Designing a minibinder against a yippee-like protein

The target is a yippee-like protein from Opisthokonta, and the sequence used may be just one domain of it. The site where the starting design sits spans a loop, acidic at one end and serine-rich at the other, and a short helix nearby. Every structure and every effect on binding described here is a computed prediction, not a measurement.

Target sequence: MGMYDLRYLSNKQVYVCKNCQTHLSSPDDIISKSFQGAYGRAFLFNAVVNLCETGEPEDRNMTTGRHTVVDVMCKKCETVLGWKYKKAHEASQKYKEGKYILEQNLIQTEREALALPLSPSNSPPSERARRQIPTRRRPHDLLTTTI

Starting design, a helical minibinder of 94 residues: HINFEEIFEEFSPEELLEFIREKIREFAEIDEVDEEDFERTHLLLSFIFSLRRYLYRNGYEEHEEEIDELDEAAEELIQIIDAKYRRYRRRQQQ

The predicted pose of the binder on its target:
Amino acid sequence: MGMYDLRYLSNKQVYVCKNCQTHLSSPDDIISKSFQGAYGRAFLFNAVVNLCETGEPEDRNMTTGRHTVVDVMCKKCETVLGWKYKKAHEASQKYKEGKYILEQNLIQTEREALALPLSPSNSPPSERARRQIPTRRRPHDLLTTTI
Amino acid sequence: HINFEEIFEEFSPEELLEFIREKIREFAEIDEVDEEDFERTHLLLSFIFSLRRYLYRNGYEEHEEEIDELDEAAEELIQIIDAKYRRYRRRQQQ
Repeated sequence: MGMYDLRYLSNKQVYVCKNCQTHLSSPDDIISKSFQGAYGRAFLFNAVVNLCETGEPEDRNMTTGRHTVVDVMCKKCETVLGWKYKKAHEASQKYKEGKYILEQNLIQTEREALALPLSPSNSPPSERARRQIPTRRRPHDLLTTTI
Repeated sequence: HINFEEIFEEFSPEELLEFIREKIREFAEIDEVDEEDFERTHLLLSFIFSLRRYLYRNGYEEHEEEIDELDEAAEELIQIIDAKYRRYRRRQQQ
């Protein structure tokens, strides 16, 4: 059974959700690789697919000033993967508006996903995996604590 | 307004990288930046990103070094923007 409304990118390389391999973005949409998220390094992307906003937009005081952000989660597995910048309140930071942070540790390239030495018992035990929503912590809550 | 594609077709990646590095250096040398300076750097960031995406899509394996240099340039520029803004904000509070 397929995932309704999921998009598949035709780019040469694709970033996917580590948990469910849903397509998310591509290396050619990277703006910066040197951001900090809740779980280490994060990438700033110009555009993404198959993500939805979760929760309410929140104002956060970051080292670069006040931003309004909203968590984004994978449409398929509902893992929170990062956030979207809704507003950057400092003039120097407005290049972030409308852009997405994805946690490096929560994504991988599609090539990396295929290279993993996984047992191919991919017969779908997915009914249990699909039910779980492991979004107990949001990245920018942890970011606020670490900054 | 600005059509980067004509520029990408007219100049080599090496020439465009040198232009980018010169503009980053010019911004880094401004002692007291203002909001117009920040706006110009956002245009420069957009230019870097657009060139990077153009090279990535039009021959990644042939342009890997230039793409790596563009990534380094973007990171350097962002770090300079952040440092200059912290100084700018302090001046506004005095």

The binder's third and fourth helices face the target loop from Pro27 to Ser34 and the target helix from Ala91 to Tyr95. Mutations are always in the binder. Each candidate is built from, and compared with, the best design so far, called the incumbent.

The first candidate combines R57H, E75Q and I81Y, and is predicted to lose a great deal of affinity for the target. In the incumbent, Arg57 forms a salt bridge with target Asp28, Glu75 hydrogen-bonds to target Ser32, Ser34 and the Lys33 backbone, and Ile81 rests against target Ser92. The mutations weaken or remove the charges at 57 and 75 and add bulk at 81. No reliable complex emerges, and the loss cannot be assigned to any one of them.

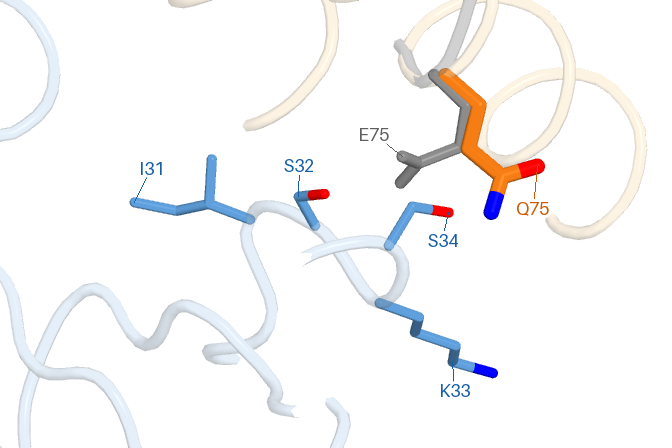
E75Q overlaid on the earlier design's pose near target Ile31, Ser32, Lys33 and Ser34, with the old side chain gray, the new one orange and target residues blue. Only one of the repeated predictions is pictured each time, with dashes for its possible hydrogen bonds; the text goes by what most predictions agree on, which may be fewer bonds.

For R52I, the call is that predicted binding is sharply down. Binder Arg52 donates a hydrogen bond to the backbone of target Pro27, though it also lies near the like charge of target Lys33. Isoleucine removes that repulsion but cannot make the bond, and the candidate has no dependable placement. The bond, or arginine's reach, seems to be worth more than the repulsion costs.

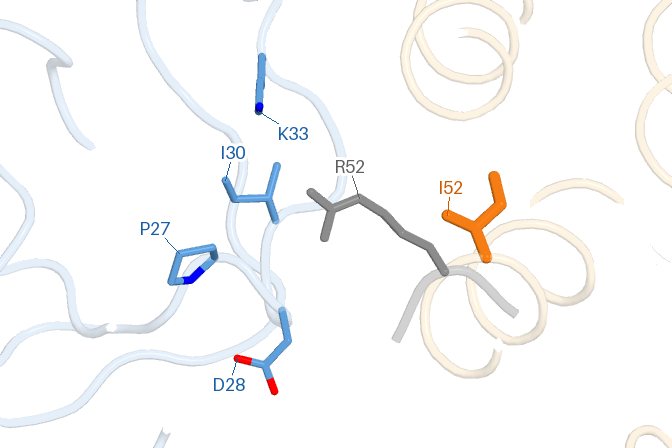
R52I overlaid on the earlier design's pose, with target Pro27, Asp28, Ile30 and Lys33.

The takeaway for Y56F, E75K and I78V together is that modelled binding deteriorates severely. Binder Tyr56 lies against target Pro27 and Asp28, and Ile78 against target Tyr95. Each is trimmed, while position 75 reverses its charge beside target Lys33. The reversal is a plausible culprit, but it is not isolated, and the pose is too uncertain to show new contacts.

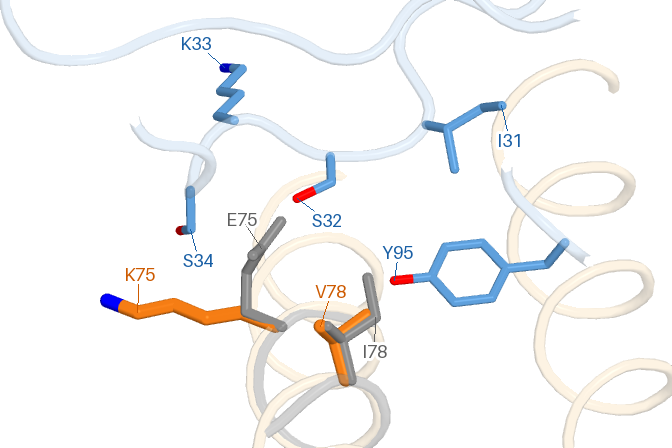
E75K and I78V overlaid on the earlier design's pose, with target Ile31 through Ser34 and Tyr95.

The combined E35M, L45Y and R57L change hurts predicted binding badly. In the incumbent, Glu35 touches target Ala91 and Leu45 sits against target Tyr95. A tyrosine at 45 may crowd that ring, and a leucine at 57 cannot pair with target Asp28. With three mutations and no trustworthy pose, both explanations are tentative.

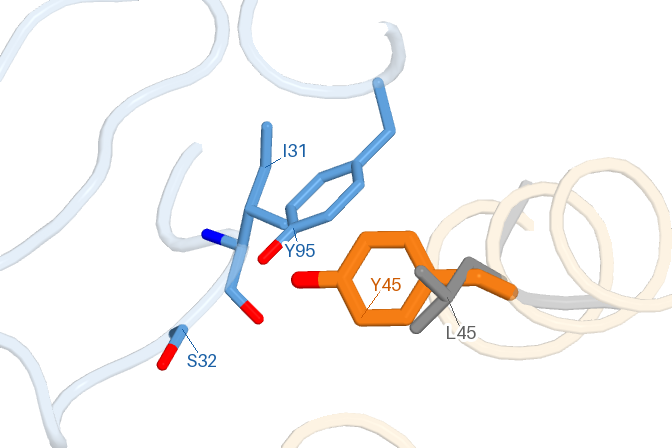
L45Y overlaid on the earlier design's pose, with target Ile31, Ser32 and Tyr95.

Engineered into the incumbent, Y85M greatly loosens predicted binding. Binder Tyr85 leans on target Glu90 and Ser92, at the start of the short helix. The flexible methionine may offer a less defined surface there, but the model cannot place this candidate with confidence. The starting design remains the incumbent.

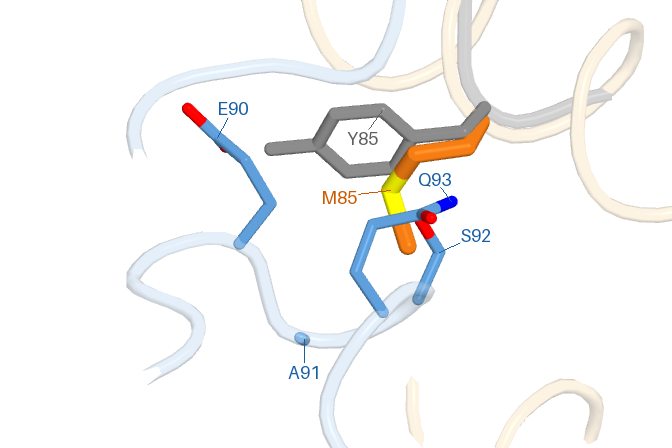
Y85M overlaid on the earlier design's pose, with target Glu90, Ala91, Ser92 and Gln93.

The computed effect of N3D, H42N and F49I on binding is favorable. Binder His42 hydrogen-bonds to the backbone of target Ser92 and touches Ser92, Lys94 and Tyr95. Its replacement, Asn42, bonds to the backbone at target Ala91, Ser92 and Tyr95 and still lies against Tyr95. A compact amide that both donates and accepts hydrogen bonds is a reasonable match for exposed backbone.

At binder position 49, phenylalanine spreads across target Asp29, Ile30, Ile31 and Asn46, whereas isoleucine meets only Ile31, a simple nonpolar pairing. Position 3 has no lasting target contact in either form. Binder Arg52 also no longer sits close to target Lys33. The credit belongs to the set, and all three mutations are carried forward.

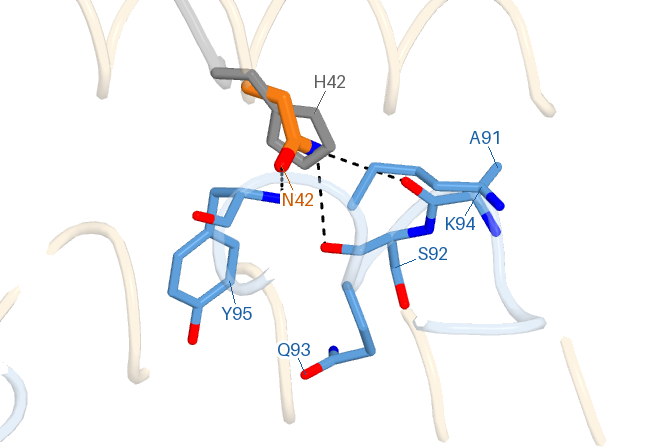
H42N with target Ala91, Ser92, Gln93, Lys94 and Tyr95.

The E75A variant is expected to lose much of the new incumbent's affinity. Binder Glu75 hydrogen-bonds to target Ser32, Ser34 and the Lys33 backbone, whereas alanine only grazes Ser34. This isolates position 75, and suggests that a carboxylate accepting bonds from the serine loop is an important anchor.

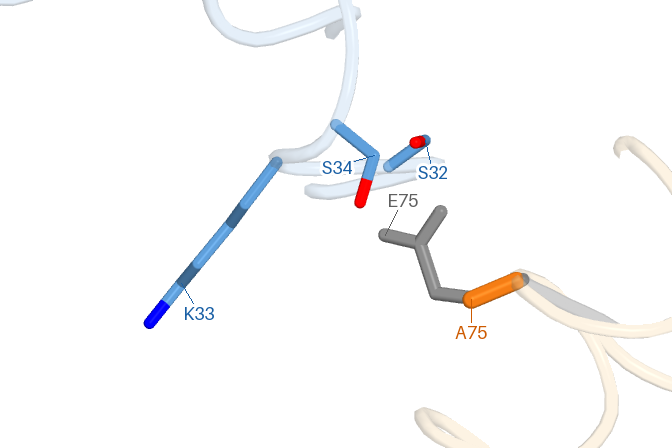
E75A with target Ser32, Lys33 and Ser34.

The call for E75L is that computed binding is far down. Leucine restores much of glutamate's bulk, yet it only brushes target Ser34 and Ile147 and makes none of the hydrogen bonds. Filling the space is apparently not enough at this polar loop.

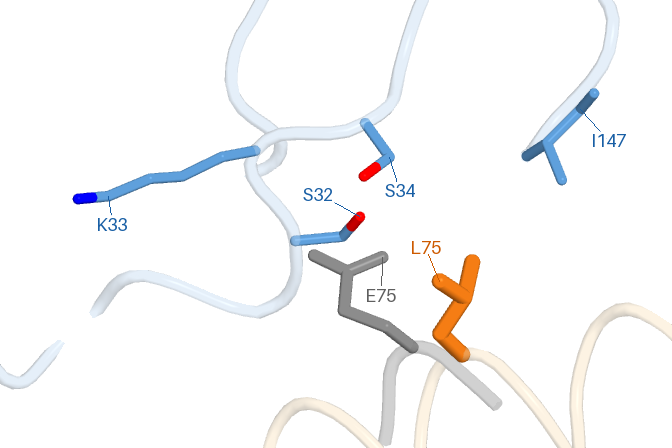
E75L with target Ser32, Lys33, Ser34 and Ile147.

For E75I, I78V and D82R, the takeaway is that predicted binding deteriorates drastically. The candidate gives up the Glu75 carboxylate, shortens the side chain against target Tyr95 and replaces Asp82, which hydrogen-bonds to target Gln93. It has no convincing pose. Losing Glu75 could be sufficient, so little is learned about positions 78 and 82.

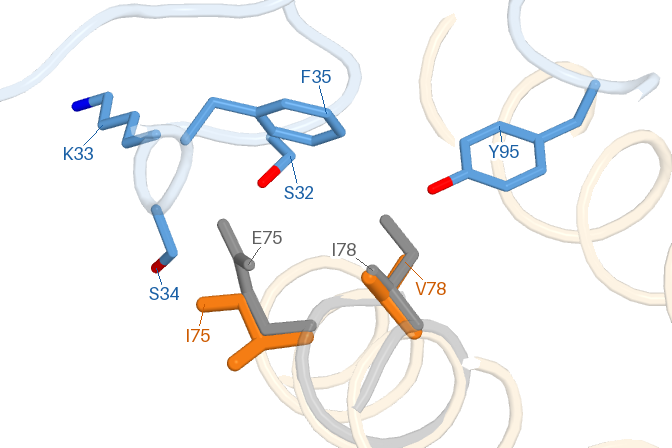
E75I and I78V overlaid on the earlier design's pose, with target Ser32 through Phe35 and Tyr95.

The F38M change hurts modelled binding substantially. Binder Phe38 covers target Ala91 and Ser92, while methionine keeps only Ser92. The binder shifts, bringing its Ile2, Ile7 and Phe11 against target Thr146, Leu143 and Arg138, respectively. These additions do not compensate, perhaps because the rigid ring helps seat the binder on the short helix.

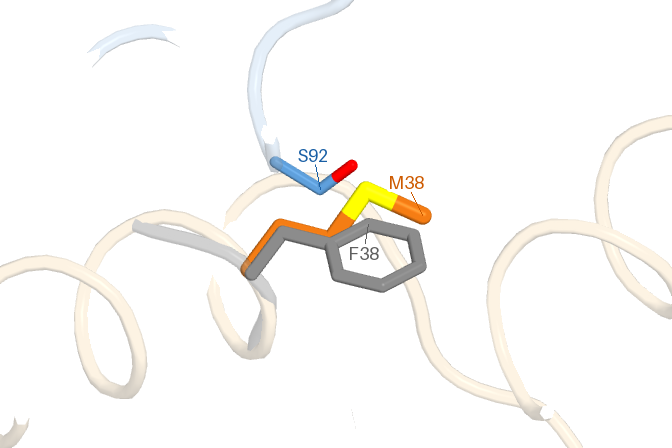
F38M with target Ser92, the old binder overlaid on the new pose.

Introduced into the incumbent, E75F markedly loosens predicted binding. The ring settles against target Ser34 and the pose moves, but the hydrogen bonds to the loop are gone. Small, medium and aromatic nonpolar residues have now each failed to replace the binder's glutamate.

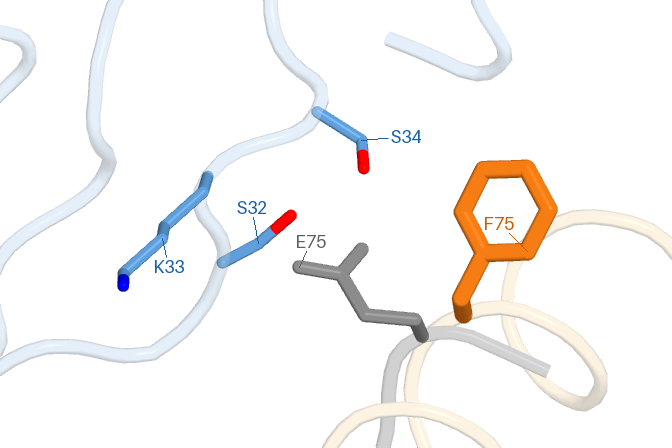
E75F with target Ser32, Lys33 and Ser34.

The predicted effect of R53N on binding is strongly detrimental. Binder Arg53 forms a salt bridge with target Asp29. Asparagine is shorter and neutral, and with it the model finds no credible arrangement. The acidic end of the loop appears to need a long, positive partner.

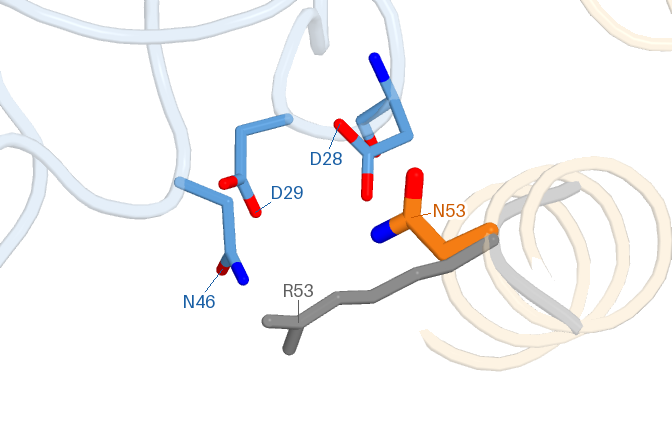
R53N overlaid on the earlier design's pose, with target Asp28, Asp29 and Asn46.

The Y85L variant is predicted to gain affinity for the target. In the incumbent, Tyr85 contacts target Thr64, Glu90 and Ser92. Leucine keeps Thr64 and Glu90 and trades Ser92 for Gln93, so an aromatic ring is not required. Its compact, branched shape may fit better than tyrosine or methionine, although methionine was tried in an earlier background. Y85L is carried forward.

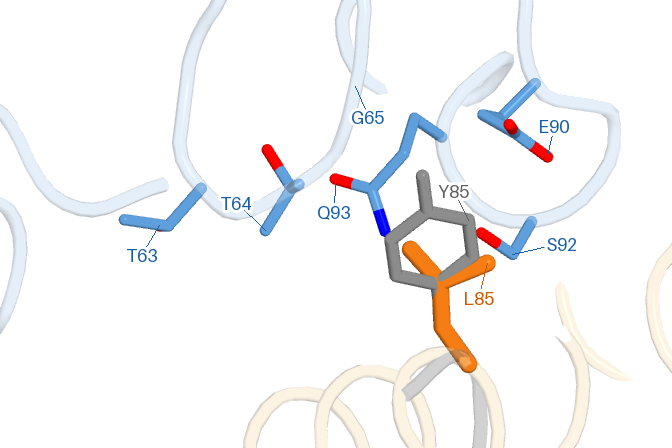
Y85L with target Thr63, Thr64, Gly65, Glu90, Ser92 and Gln93.

For L51Y, the call is that predicted binding is essentially flat. Neither leucine nor tyrosine at this spot on the binder's third helix keeps contact with the target. The pose shifts without a clear benefit, and the incumbent keeps Leu51.

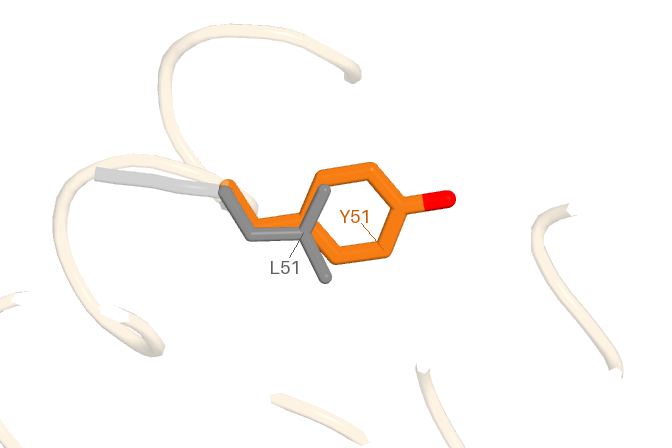
L51Y, with no target residue close enough to be drawn.

The takeaway for T41S is that computed binding improves. Neither side chain has a steady hold on the target. The pose shifts, and the neighboring binder residue, Asn42, loses its bond to the target Ala91 backbone, now bonding to the backbone at Ser92, Lys94 and Tyr95. The contacts do not explain the gain, which may be indirect. T41S joins the incumbent.

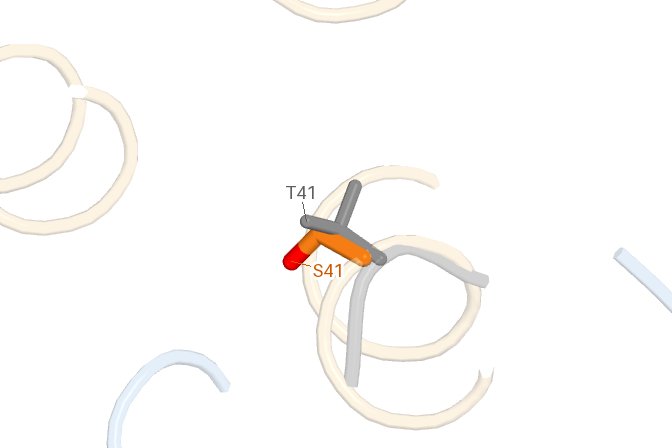
T41S, the old binder overlaid on the new pose, with no target residue close enough to be drawn.

The N42Q change hurts predicted binding. Glutamine makes the same backbone bonds as asparagine, stays against target Tyr95 and adds contact with Ser92. However, the pose moves and binder Glu35 leaves target Ala91. The extra methylene may preserve the bonds only by displacing the binder, so Asn42 stays.

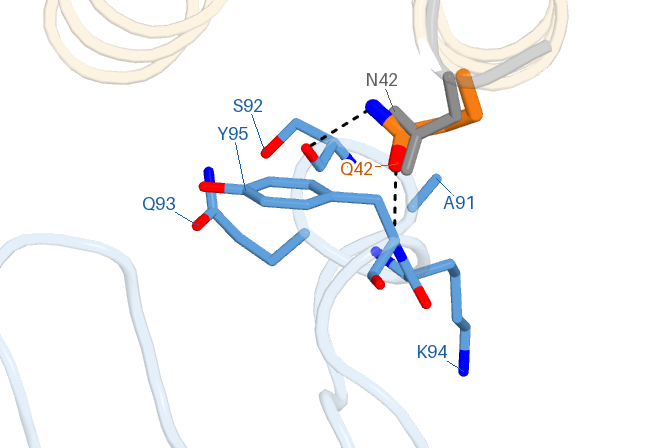
N42Q with target Ala91, Ser92, Gln93, Lys94 and Tyr95.

Built into the incumbent, R89H roughly preserves predicted binding. Binder Arg89 hydrogen-bonds to the backbone of target Thr63, while histidine instead bonds to and rests against target Glu90. One polar contact seems to stand in for the other, and the mutation is not kept.

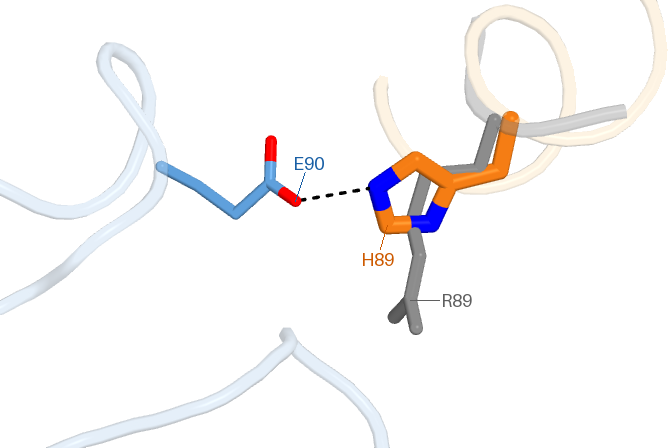
R89H with target Glu90, the old binder overlaid on the new pose.

The best design overall carries N3D, T41S, H42N, F49I and Y85L. Its predicted binding is far better than that of the starting design, and its interface is modelled with confidence.

Final design: HIDFEEIFEEFSPEELLEFIREKIREFAEIDEVDEEDFERSNLLLSFIISLRRYLYRNGYEEHEEEIDELDEAAEELIQIIDAKLRRYRRRQQQ

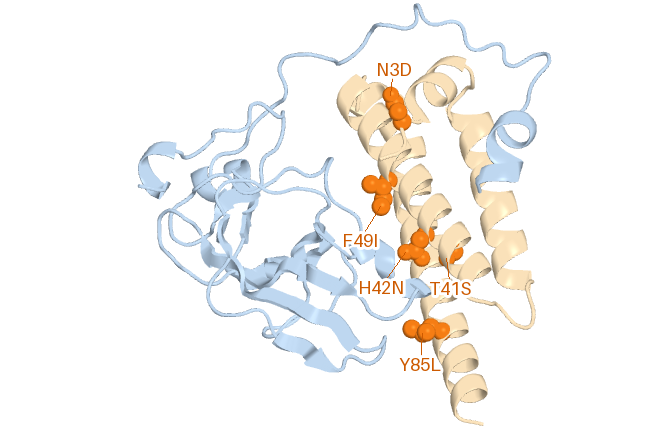
The whole final complex, with the target pale blue, the binder pale orange and side chains that differ from the start as orange spheres.

In this complex, binder Glu61 also pairs with target Lys12. Binder Ile7, Phe11, Leu16, Phe19, Leu43, Leu44 and Phe47 form a nonpolar bed for the target's tail, from Arg137 to Ile147. None of these binder positions is mutated in any candidate, so their contribution is untested.

Along the target loop, the predictions favor glutamate at binder position 75 for Ser32 to Ser34, arginine at 52 for the Pro27 backbone and arginine at 53 for Asp29. Binder Arg57 against Asp28 and Ile49 against Ile31 suit their partners chemically, though these positions are varied only in combinations. Around the short target helix, the predictions favor phenylalanine at 38, a short amide at 42 to meet the backbone and leucine at 85, with binder Leu45 and Ile78 resting on Tyr95. Serine is preferred to threonine at 41, while positions 51 and 89 tolerate the one substitution tried at each.

The predictions argue against nonpolar residues at 75, removing the arginines at 52 or 53, lengthening the amide at 42, and putting methionine at 38 or 85. They favor polar groups of the right charge and reach, supported by well-fitted nonpolar side chains, over simply adding contacts.